# Nanobody substitutions against a Thermoactinomyces DUF6884 protein

The target, a DUF6884 domain-containing protein from Thermoactinomyces (possibly one domain of it): MKIAFVSCSKMKREIRCPACEMFTSALFRKAFSYCKDHYDQVYILSAHYGLLHEKQMIAPFDRAMRQLSASQRRDWAVRVHIQLLDQLRKQSIAWEEIELVAFYAGEDYRTFLIELFPETIPVVVPLAGLPIGKQLRFFKEQGY

The starting binder, a 112-residue nanobody: EVQLVESGGGLVQAGGSLRLSCVASGITSSLNAMAWYRQPPGNERDWVATIFFEETFYADSVKGRFTVSRDNAKNTLYLQMNSLEPEDTATYYCWDLMENIWGQGTLVTVSS

Here is the predicted structure of the unmutated complex.
């Protein structure tokens, strides 16, 4: 089983809606659509909500990872890790069934969260180091 | 609404042991996803341990010395601290990760 994480965007709808519909930036929309086709499960990372399932109904909130201290980002990562474990438990999925975890998310979202995964699970950041324009081009060249 | 109250802190000599308790009230939680944090004097809060159902996780600095557990009948989370060192001196907090609720803290002082 392959799992992907996609960070949310600042651009949002103004009404309560499913998480996958809340974030409106081109980068988010392309990354989410790409991950839906290439991974078995896709989760959205939110500074406010932590881990979001794509269909989870949420209200718009304005909080960014850059507003959090390093200590607050570590706390956030612990909560996200537990939210993921709860999602896997509900589906009766063991850690051993996870082949790969991929991050389509900036360092603010991923740095402390990666540390919480067992060393036996490969973690990849496929677009690491690419500026936003090159990330958008990658998705466009893949048909997104 | 869940409230968390920590207790069991105090002064202990290096090499000693303490057991901290975190009692939950206003029961809607099963204590299934709980964490211990600590804040050393003048420093930021550090993660110590997490319990998730039957799984436990520990910071490297406390592995092998600290054990997190719970007693569901008493709605109490425990932190057993052994082989205490002066750097373990901190205010210890419990955190309900699902409800995002923190306790008030209990002070542990480890003298050399």
């Amino acid at each position: 089983m392959k799992i992907a994480f996609v960070s949310c965007s600042k651009m949002k709808r103004e009404i309560r809606c499913p998480a996958c519909e809340m974030f409106t930036s081109a980068l988010f929309r392309k990354a989410f659509s790409y991950c839906k086709d290439h991974y078995d499960q896709v989760y959205i990372l939110s500074a406010h909500y932590g881990l979001l399932h794509e269909k989870q109904m949420i209200a718009p909130f304005d909080r960014a990872m850059r507003q959090l201290s390093a200590s607050q980002r570590r706390d956030w990562a612990v909560r996200v890790h537990i939210q993921l474990l709860d999602q896997l438990r509900k589906q009766s999925i063991a850690w051993e069934e996870i082949e790969l975890v991929a991050f389509y998310a900036g360092e603010d979202y991923r740095t402390f969260l990666i540390e919480l995964f067992p060393e036996t699970i490969p973690v990849v950041v496929p677009l690491a180091g690419l500026p936003i324009g090159k990330q958008l081009r990658f998705f466009k060249e893949q048909g997104y | 609404e869940v409230q968390l109250v920590e207790s069991g802190g105090g002064l202990v000599q290096a090499g000693g042991s303490l057991r901290l308790s975190c009692v939950a009230s206003g029961i809607t939680s099963s204590l299934n996803a709980m964490a211990w944090y600590r804040q050393p004097p003048g420093n930021e809060r550090d993660w110590v341990a997490t319990i998730f159902f039957e799984e436990t996780f520990y910071a490297d600095s406390v592995k092998g010395r600290f054990t997190v557990s719970r007693d569901n009948a008493k709605n109490t989370l425990y932190l057993q601290m052994n082989s205490l060192e002066p750097e373990d001196t901190a205010t210890y907090y419990c955190w309900d990760l699902m409800e995002n609720i923190w306790g008030q803290g209990t002070l542990v002082t480890v003298s050399s």

The site comprised helical target residues from A70 to R89, along with W95, E96, E115 and L116, and the loop residues A94, P118 and E119. Numbering is sequential along each chain and follows no antibody scheme.

Every structure here, and every gain or loss in binding, was a computational estimate rather than a measurement. Each mutant was made from the best design so far, called the reference, and compared with it. Substitutions always belong to the binder.

## 1. F52Y and E55Y

Both substitutions lay in CDR2. The starting binder could not be placed reliably, so its contacts were unknown. For this binder, the pair was predicted to help binding, and the mutant became the reference.

Y52 packed against target I82, L85, D86 and R89, and hydrogen-bonded to the side chain and backbone of D86. Y55 lay against target L85, W95 and E96, with hydrogen bonds to E96 and the W95 backbone. Tyrosine's ring and hydroxyl probably suited this mixed nonpolar and polar surface, though neither substitution could be credited alone.

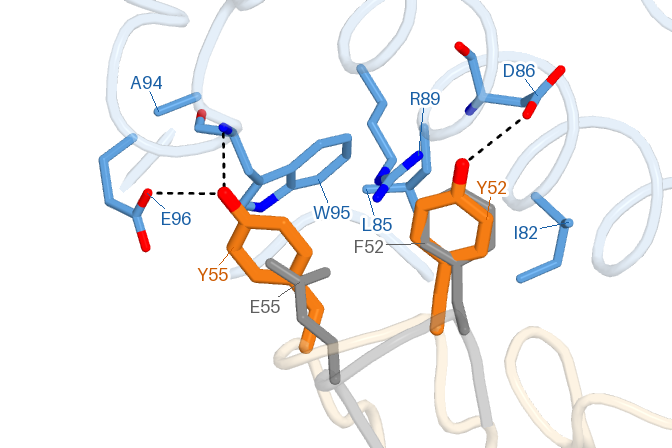
F52Y and E55Y near target I82, D86, R89, W95 and E96, with old side chains gray, new ones orange and target residues blue. Only one of the repeated predictions is pictured each time, with dashes for its possible hydrogen bonds; the text counts only contacts that most of the models share.

## 2. Y55F

This substitution removed the hydroxyl from Y55, which had hydrogen-bonded to target W95 and E96. Against the reference, the mutant was at a large disadvantage in predicted binding.

No dependable pose emerged. Since the ring was retained, the hydroxyl's bonds had probably helped to fix the binder in place.

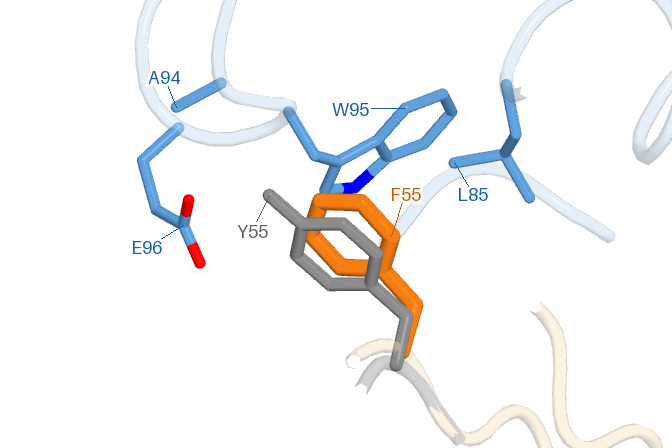
Y55F laid onto the earlier design's pose, beside target L85, W95 and E96.

## 3. F57I

F57, in CDR2, had rested against target H81, L85 and W95. The F57I mutant was expected to bind far less strongly.

Its position on the target was uncertain. A smaller, branched side chain may have been unable to cover the surface reached by the flat ring.

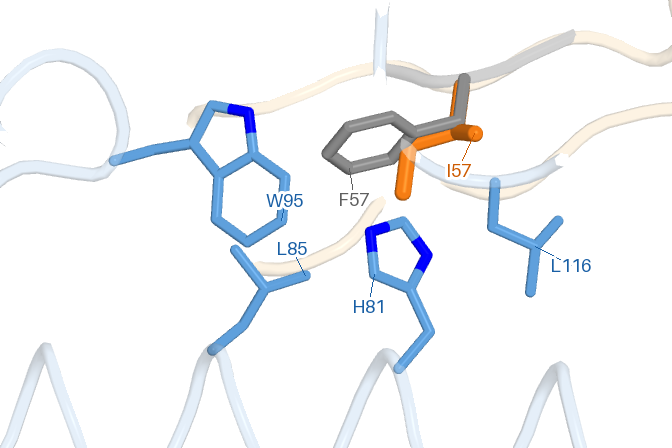
F57I laid onto the earlier design's pose, beside target H81, L85, W95 and L116.

## 4. F53H

F53, also in CDR2, had packed against target R89. According to the prediction, F53H made the binder better at holding the target, and it was carried forward.

H53 packed against the same arginine, so the contacts did not explain the gain. A more polar ring may have suited that charged neighbor.

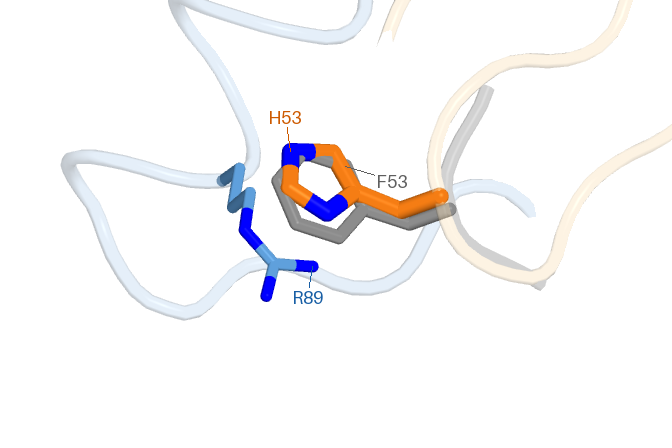
F53H beside target R89.

## 5. T50Q and Y52M

T50, in CDR2, had touched target I82, while Y52 had spanned target I82, L85, D86 and R89. Together, T50Q and Y52M were predicted to hinder binding severely.

The mutant could not be placed with confidence. Methionine lacked the hydroxyl for bonding to target D86, and glutamine may have been too long, but their effects could not be separated.

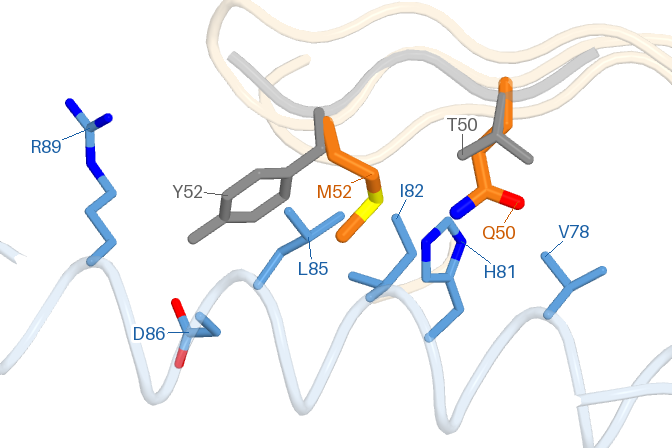
T50Q and Y52M laid onto the earlier design's pose, near target I82, L85, D86 and R89.

## 6. T50V and Y55F

T50 had met target I82, and Y55 had bonded to target W95 and E96. Each substitution removed a hydroxyl while roughly preserving shape. The computed binding comparison went to the reference by a wide margin.

There was no reliable pose to inspect. Y55F alone had been very costly in mutant 2, so this result said little about valine at position 50.

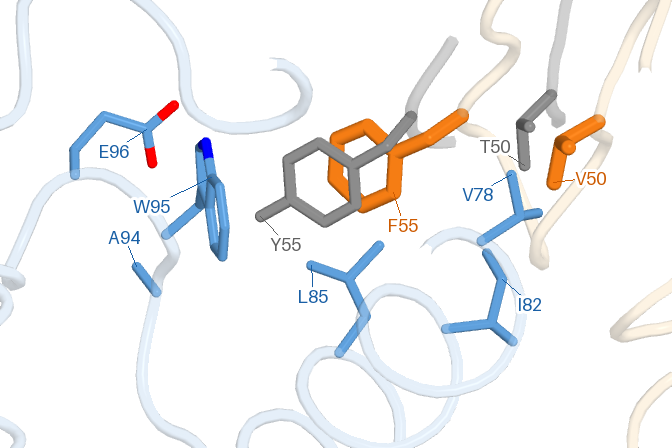
T50V and Y55F near target V78, I82, W95 and E96.

## 7. L97M

L97, in CDR3, had packed against target V78 and I82. The L97M mutant was predicted to bind much less strongly.

Methionine touched the same residues, but binder W95 lost its packing against target D75. The longer side chain may have shifted the neighboring part of CDR3.

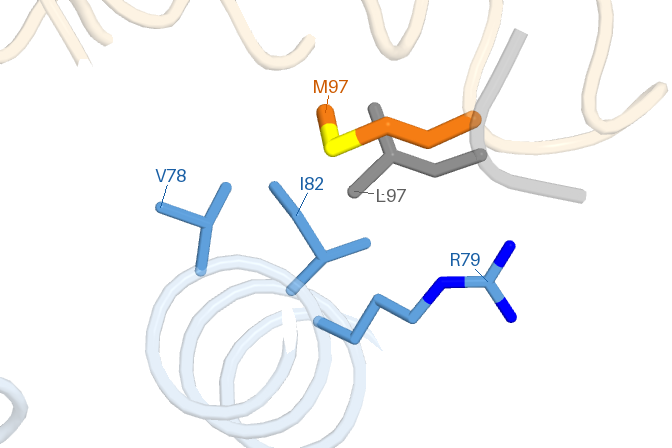
L97M beside target V78, R79 and I82.

## 8. A35V and L97A

A35, in CDR1, had made no consistent contact, whereas L97 had covered target V78 and I82. In the model, A35V with L97A made the binder far better at holding the target. This mutant became the reference.

V35 reached target V78, and A97 only grazed target R79 and I82. Binder Y37, F57 and M98 gained packing against target V78, P118 and I82, respectively, while Y55 left target L85. Moving bulk from position 97 to 35 may have let the surfaces settle together, although neither change was tested alone.

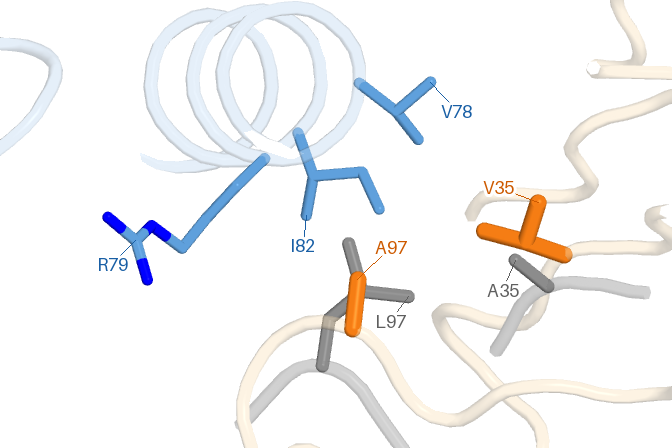
A35V and L97A beside target V78, R79 and I82.

## 9. F57H

In the new reference, F57 contacted target H81, L85, W95 and P118. For this binder, F57H greatly hindered predicted binding.

H57 instead lay against target L116 and hydrogen-bonded to its backbone. Binder Y55 gained packing against target H81 and L85 but lost its hydrogen bonds, and binder E54 lost its salt bridge to target R89. The polar ring probably fitted this largely nonpolar patch poorly, disturbing the rest of CDR2.

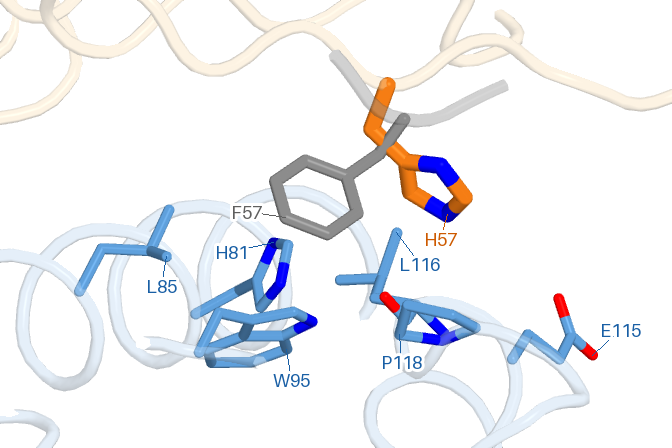
F57H among target H81, L85, W95, L116 and P118.

## 10. T50K and H53N

T50 had touched target I82, and H53 by now both packed against and hydrogen-bonded to target R89. Compared with this mutant, the reference held a large advantage in modelled binding.

K50 hydrogen-bonded to target H81, and N53 kept only the packing against target R89. Binder W95 and A97 gained contact with target R79 and I82, respectively, but Y37 lost target V78, and F57 lost target W95 and P118. The long, charged lysine may have displaced these rings, though H53N could also have contributed.

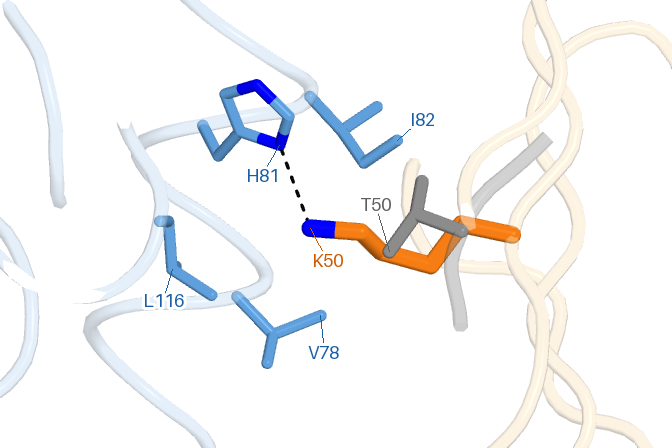
T50K among target V78, H81, I82 and L116.

## 11. Y55F

Y55F was revisited in a reference carrying H53, V35 and A97, where Y55 still packed against and bonded to target W95 and E96. The mutant was expected to bind less strongly.

F55 kept only the packing against target W95. The penalty was milder than in mutant 2, and the surviving pose supported the inference that the hydroxyl's bonds mattered.

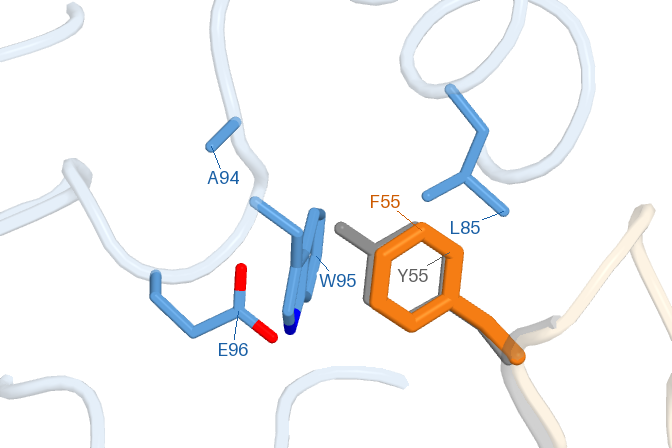
Y55F beside target L85, A94, W95 and E96.

## 12. T50K and Y55F

These substitutions replaced the threonine against target I82 and the tyrosine bonded to target W95 and E96. According to the prediction, they left the binder far worse at holding the target.

No trustworthy pose remained. The loss exceeded that of Y55F alone on the same reference, suggesting that lysine at position 50 carried its own cost.

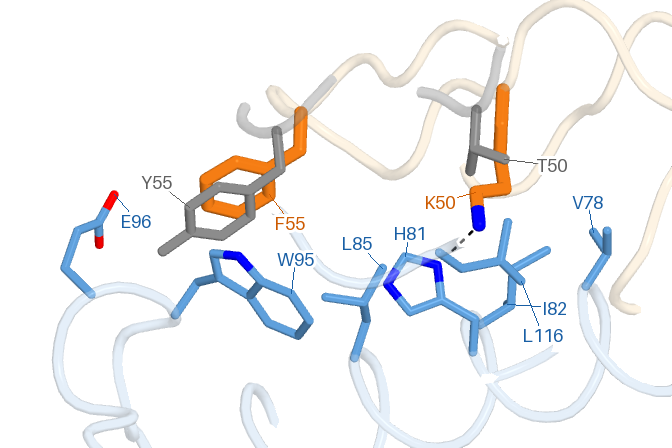
T50K and Y55F near target H81, I82, W95 and E96.

## 13. Y55P

Proline replaced the aromatic ring and hydroxyl that had engaged target W95 and E96. For this binder, Y55P was computed to hinder binding.

P55 made no lasting contact, and binder E54 lost its salt bridge to target R89. Y55F had fared similarly on this reference, so much of tyrosine's value probably lay in its hydrogen bonds.

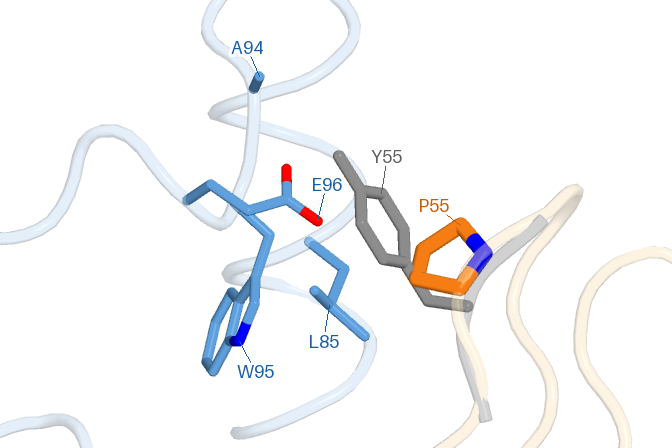
Y55P beside target L85, A94, W95 and E96.

## 14. F57I and W95D

F57 had covered target H81, L85, W95 and P118. The binder's own W95, in CDR3, had lain against target D75 and V78. In predicted binding, the advantage went heavily to the reference.

I57 retained only target L85 and W95, and D95 found no stable partner. Binder Y37 lost its hydrogen bond to target D75, and Y55 lost its hydrogen bonds while regaining target L85. F57I had already been costly alone, and aspartate may have added repulsion near target D75.

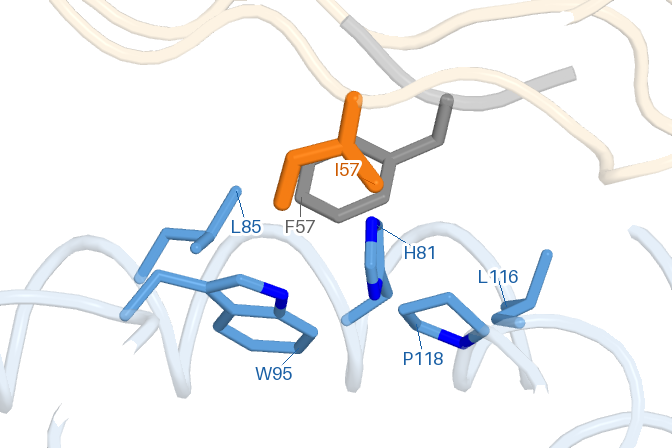
F57I among target H81, L85, W95, L116 and P118.

## 15. H53Y and F57L

H53 had bonded to target R89, and F57 had sat against target H81, L85, W95 and P118. The double mutant was predicted to bind far less strongly.

Its placement was too uncertain to yield contacts. Losing the phenyl ring at 57 was a plausible cause, given the other replacements there, but H53Y was not tested separately.

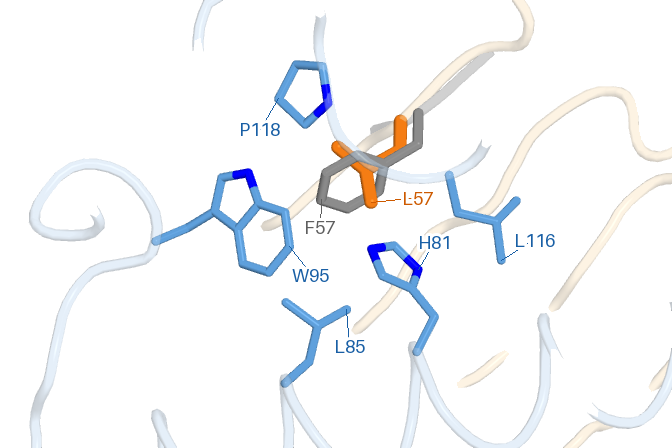
F57L among target H81, L85, W95, L116 and P118.

## 16. T50I and Y52W

Both old residues had touched target I82, with Y52 also reaching target L85, D86 and R89. In the model, enlarging both made the binder much worse at holding the target.

Neither new residue touched target I82. I50 met target V78, while W52 kept tyrosine's other contacts, including the hydrogen bond. Binder E44 and D46 gained packing against target S71 and R74, respectively, but binder Y37, F57 and W95 each lost some packing. The added bulk may have tilted the binder.

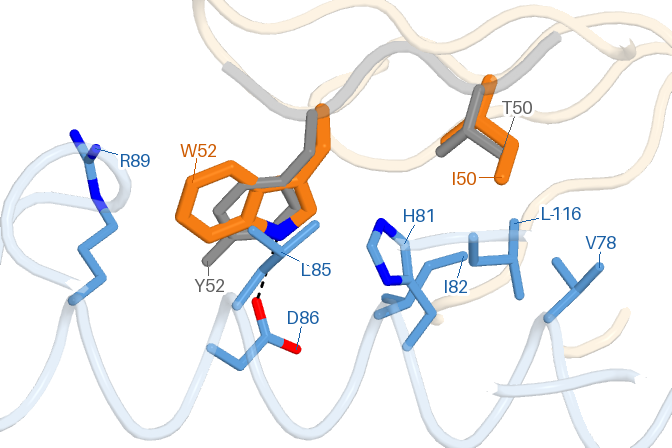
T50I and Y52W near target V78, I82, L85, D86 and R89.

## 17. Y52V and W95K

Y52 had lain along the helix and bonded to target D86, while binder W95 had covered target D75 and V78. Together, Y52V and W95K were predicted to hinder binding greatly.

V52 reached only target I82 and L85, and K95 formed a salt bridge with target D75. Among other shifts, binder H53 gained a hydrogen bond to target D86, while Y37 lost target V78 and F57 lost target P118. The new polar contacts apparently could not repay the loss of aromatic packing.

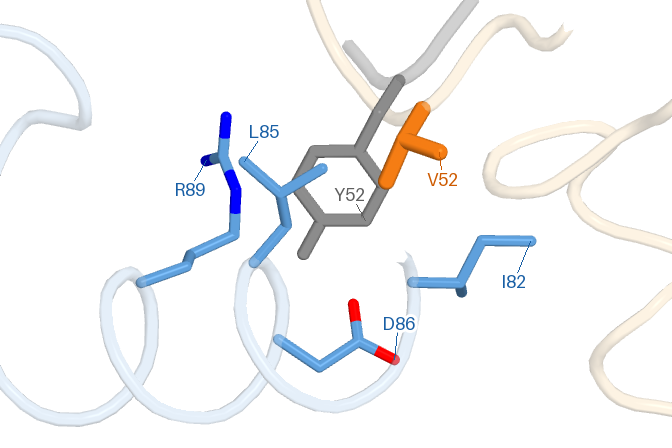
Y52V beside target I82, L85, D86 and R89.

## The final design and the target's preferences

The best design overall was mutant 8: EVQLVESGGGLVQAGGSLRLSCVASGITSSLNAMVWYRQPPGNERDWVATIYHEYTFYADSVKGRFTVSRDNAKNTLYLQMNSLEPEDTATYYCWDAMENIWGQGTLVTVSS

It carried A35V, F52Y, F53H, E55Y and L97A. Its predicted binding was far better than that of the starting nanobody, and its interface was modelled with confidence.

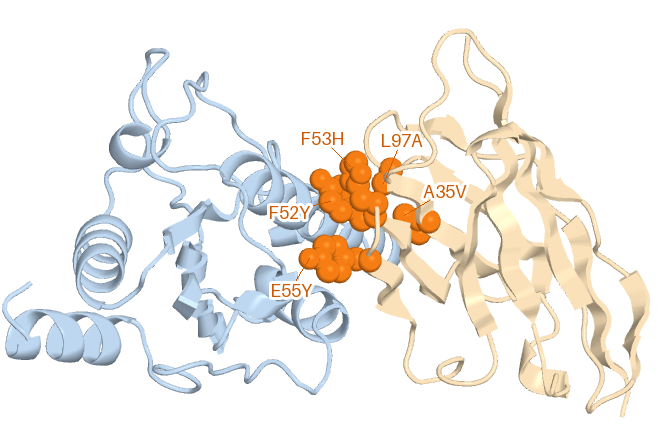
The final complex, with the target pale blue, the binder pale orange and side chains that differ from the start as orange spheres.

The predictions favored an interface built on CDR2 rings. Tyrosine at 52 lay along the helix and bonded to target D86, tyrosine at 55 bonded to target W95 and E96, and phenylalanine at 57 covered target H81, L85, W95 and P118. Histidine was preferred to phenylalanine at 53, where it joined binder E54 against target R89.

Around target V78 and I82, the favored arrangement combined compact binder residues, V35, T50 and A97, with packing from binder Y37, W47, W95 and M98. Framework R45 and D46 formed salt bridges with target D75 and R74, respectively, although their importance went untested.

The predictions argued most directly against removing the hydroxyl at 55, replacing phenylalanine at 57, or placing methionine at 97. On the weaker evidence of paired substitutions, they also disfavored larger residues at 50, replacements for tyrosine at 52, and a charge in place of binder W95.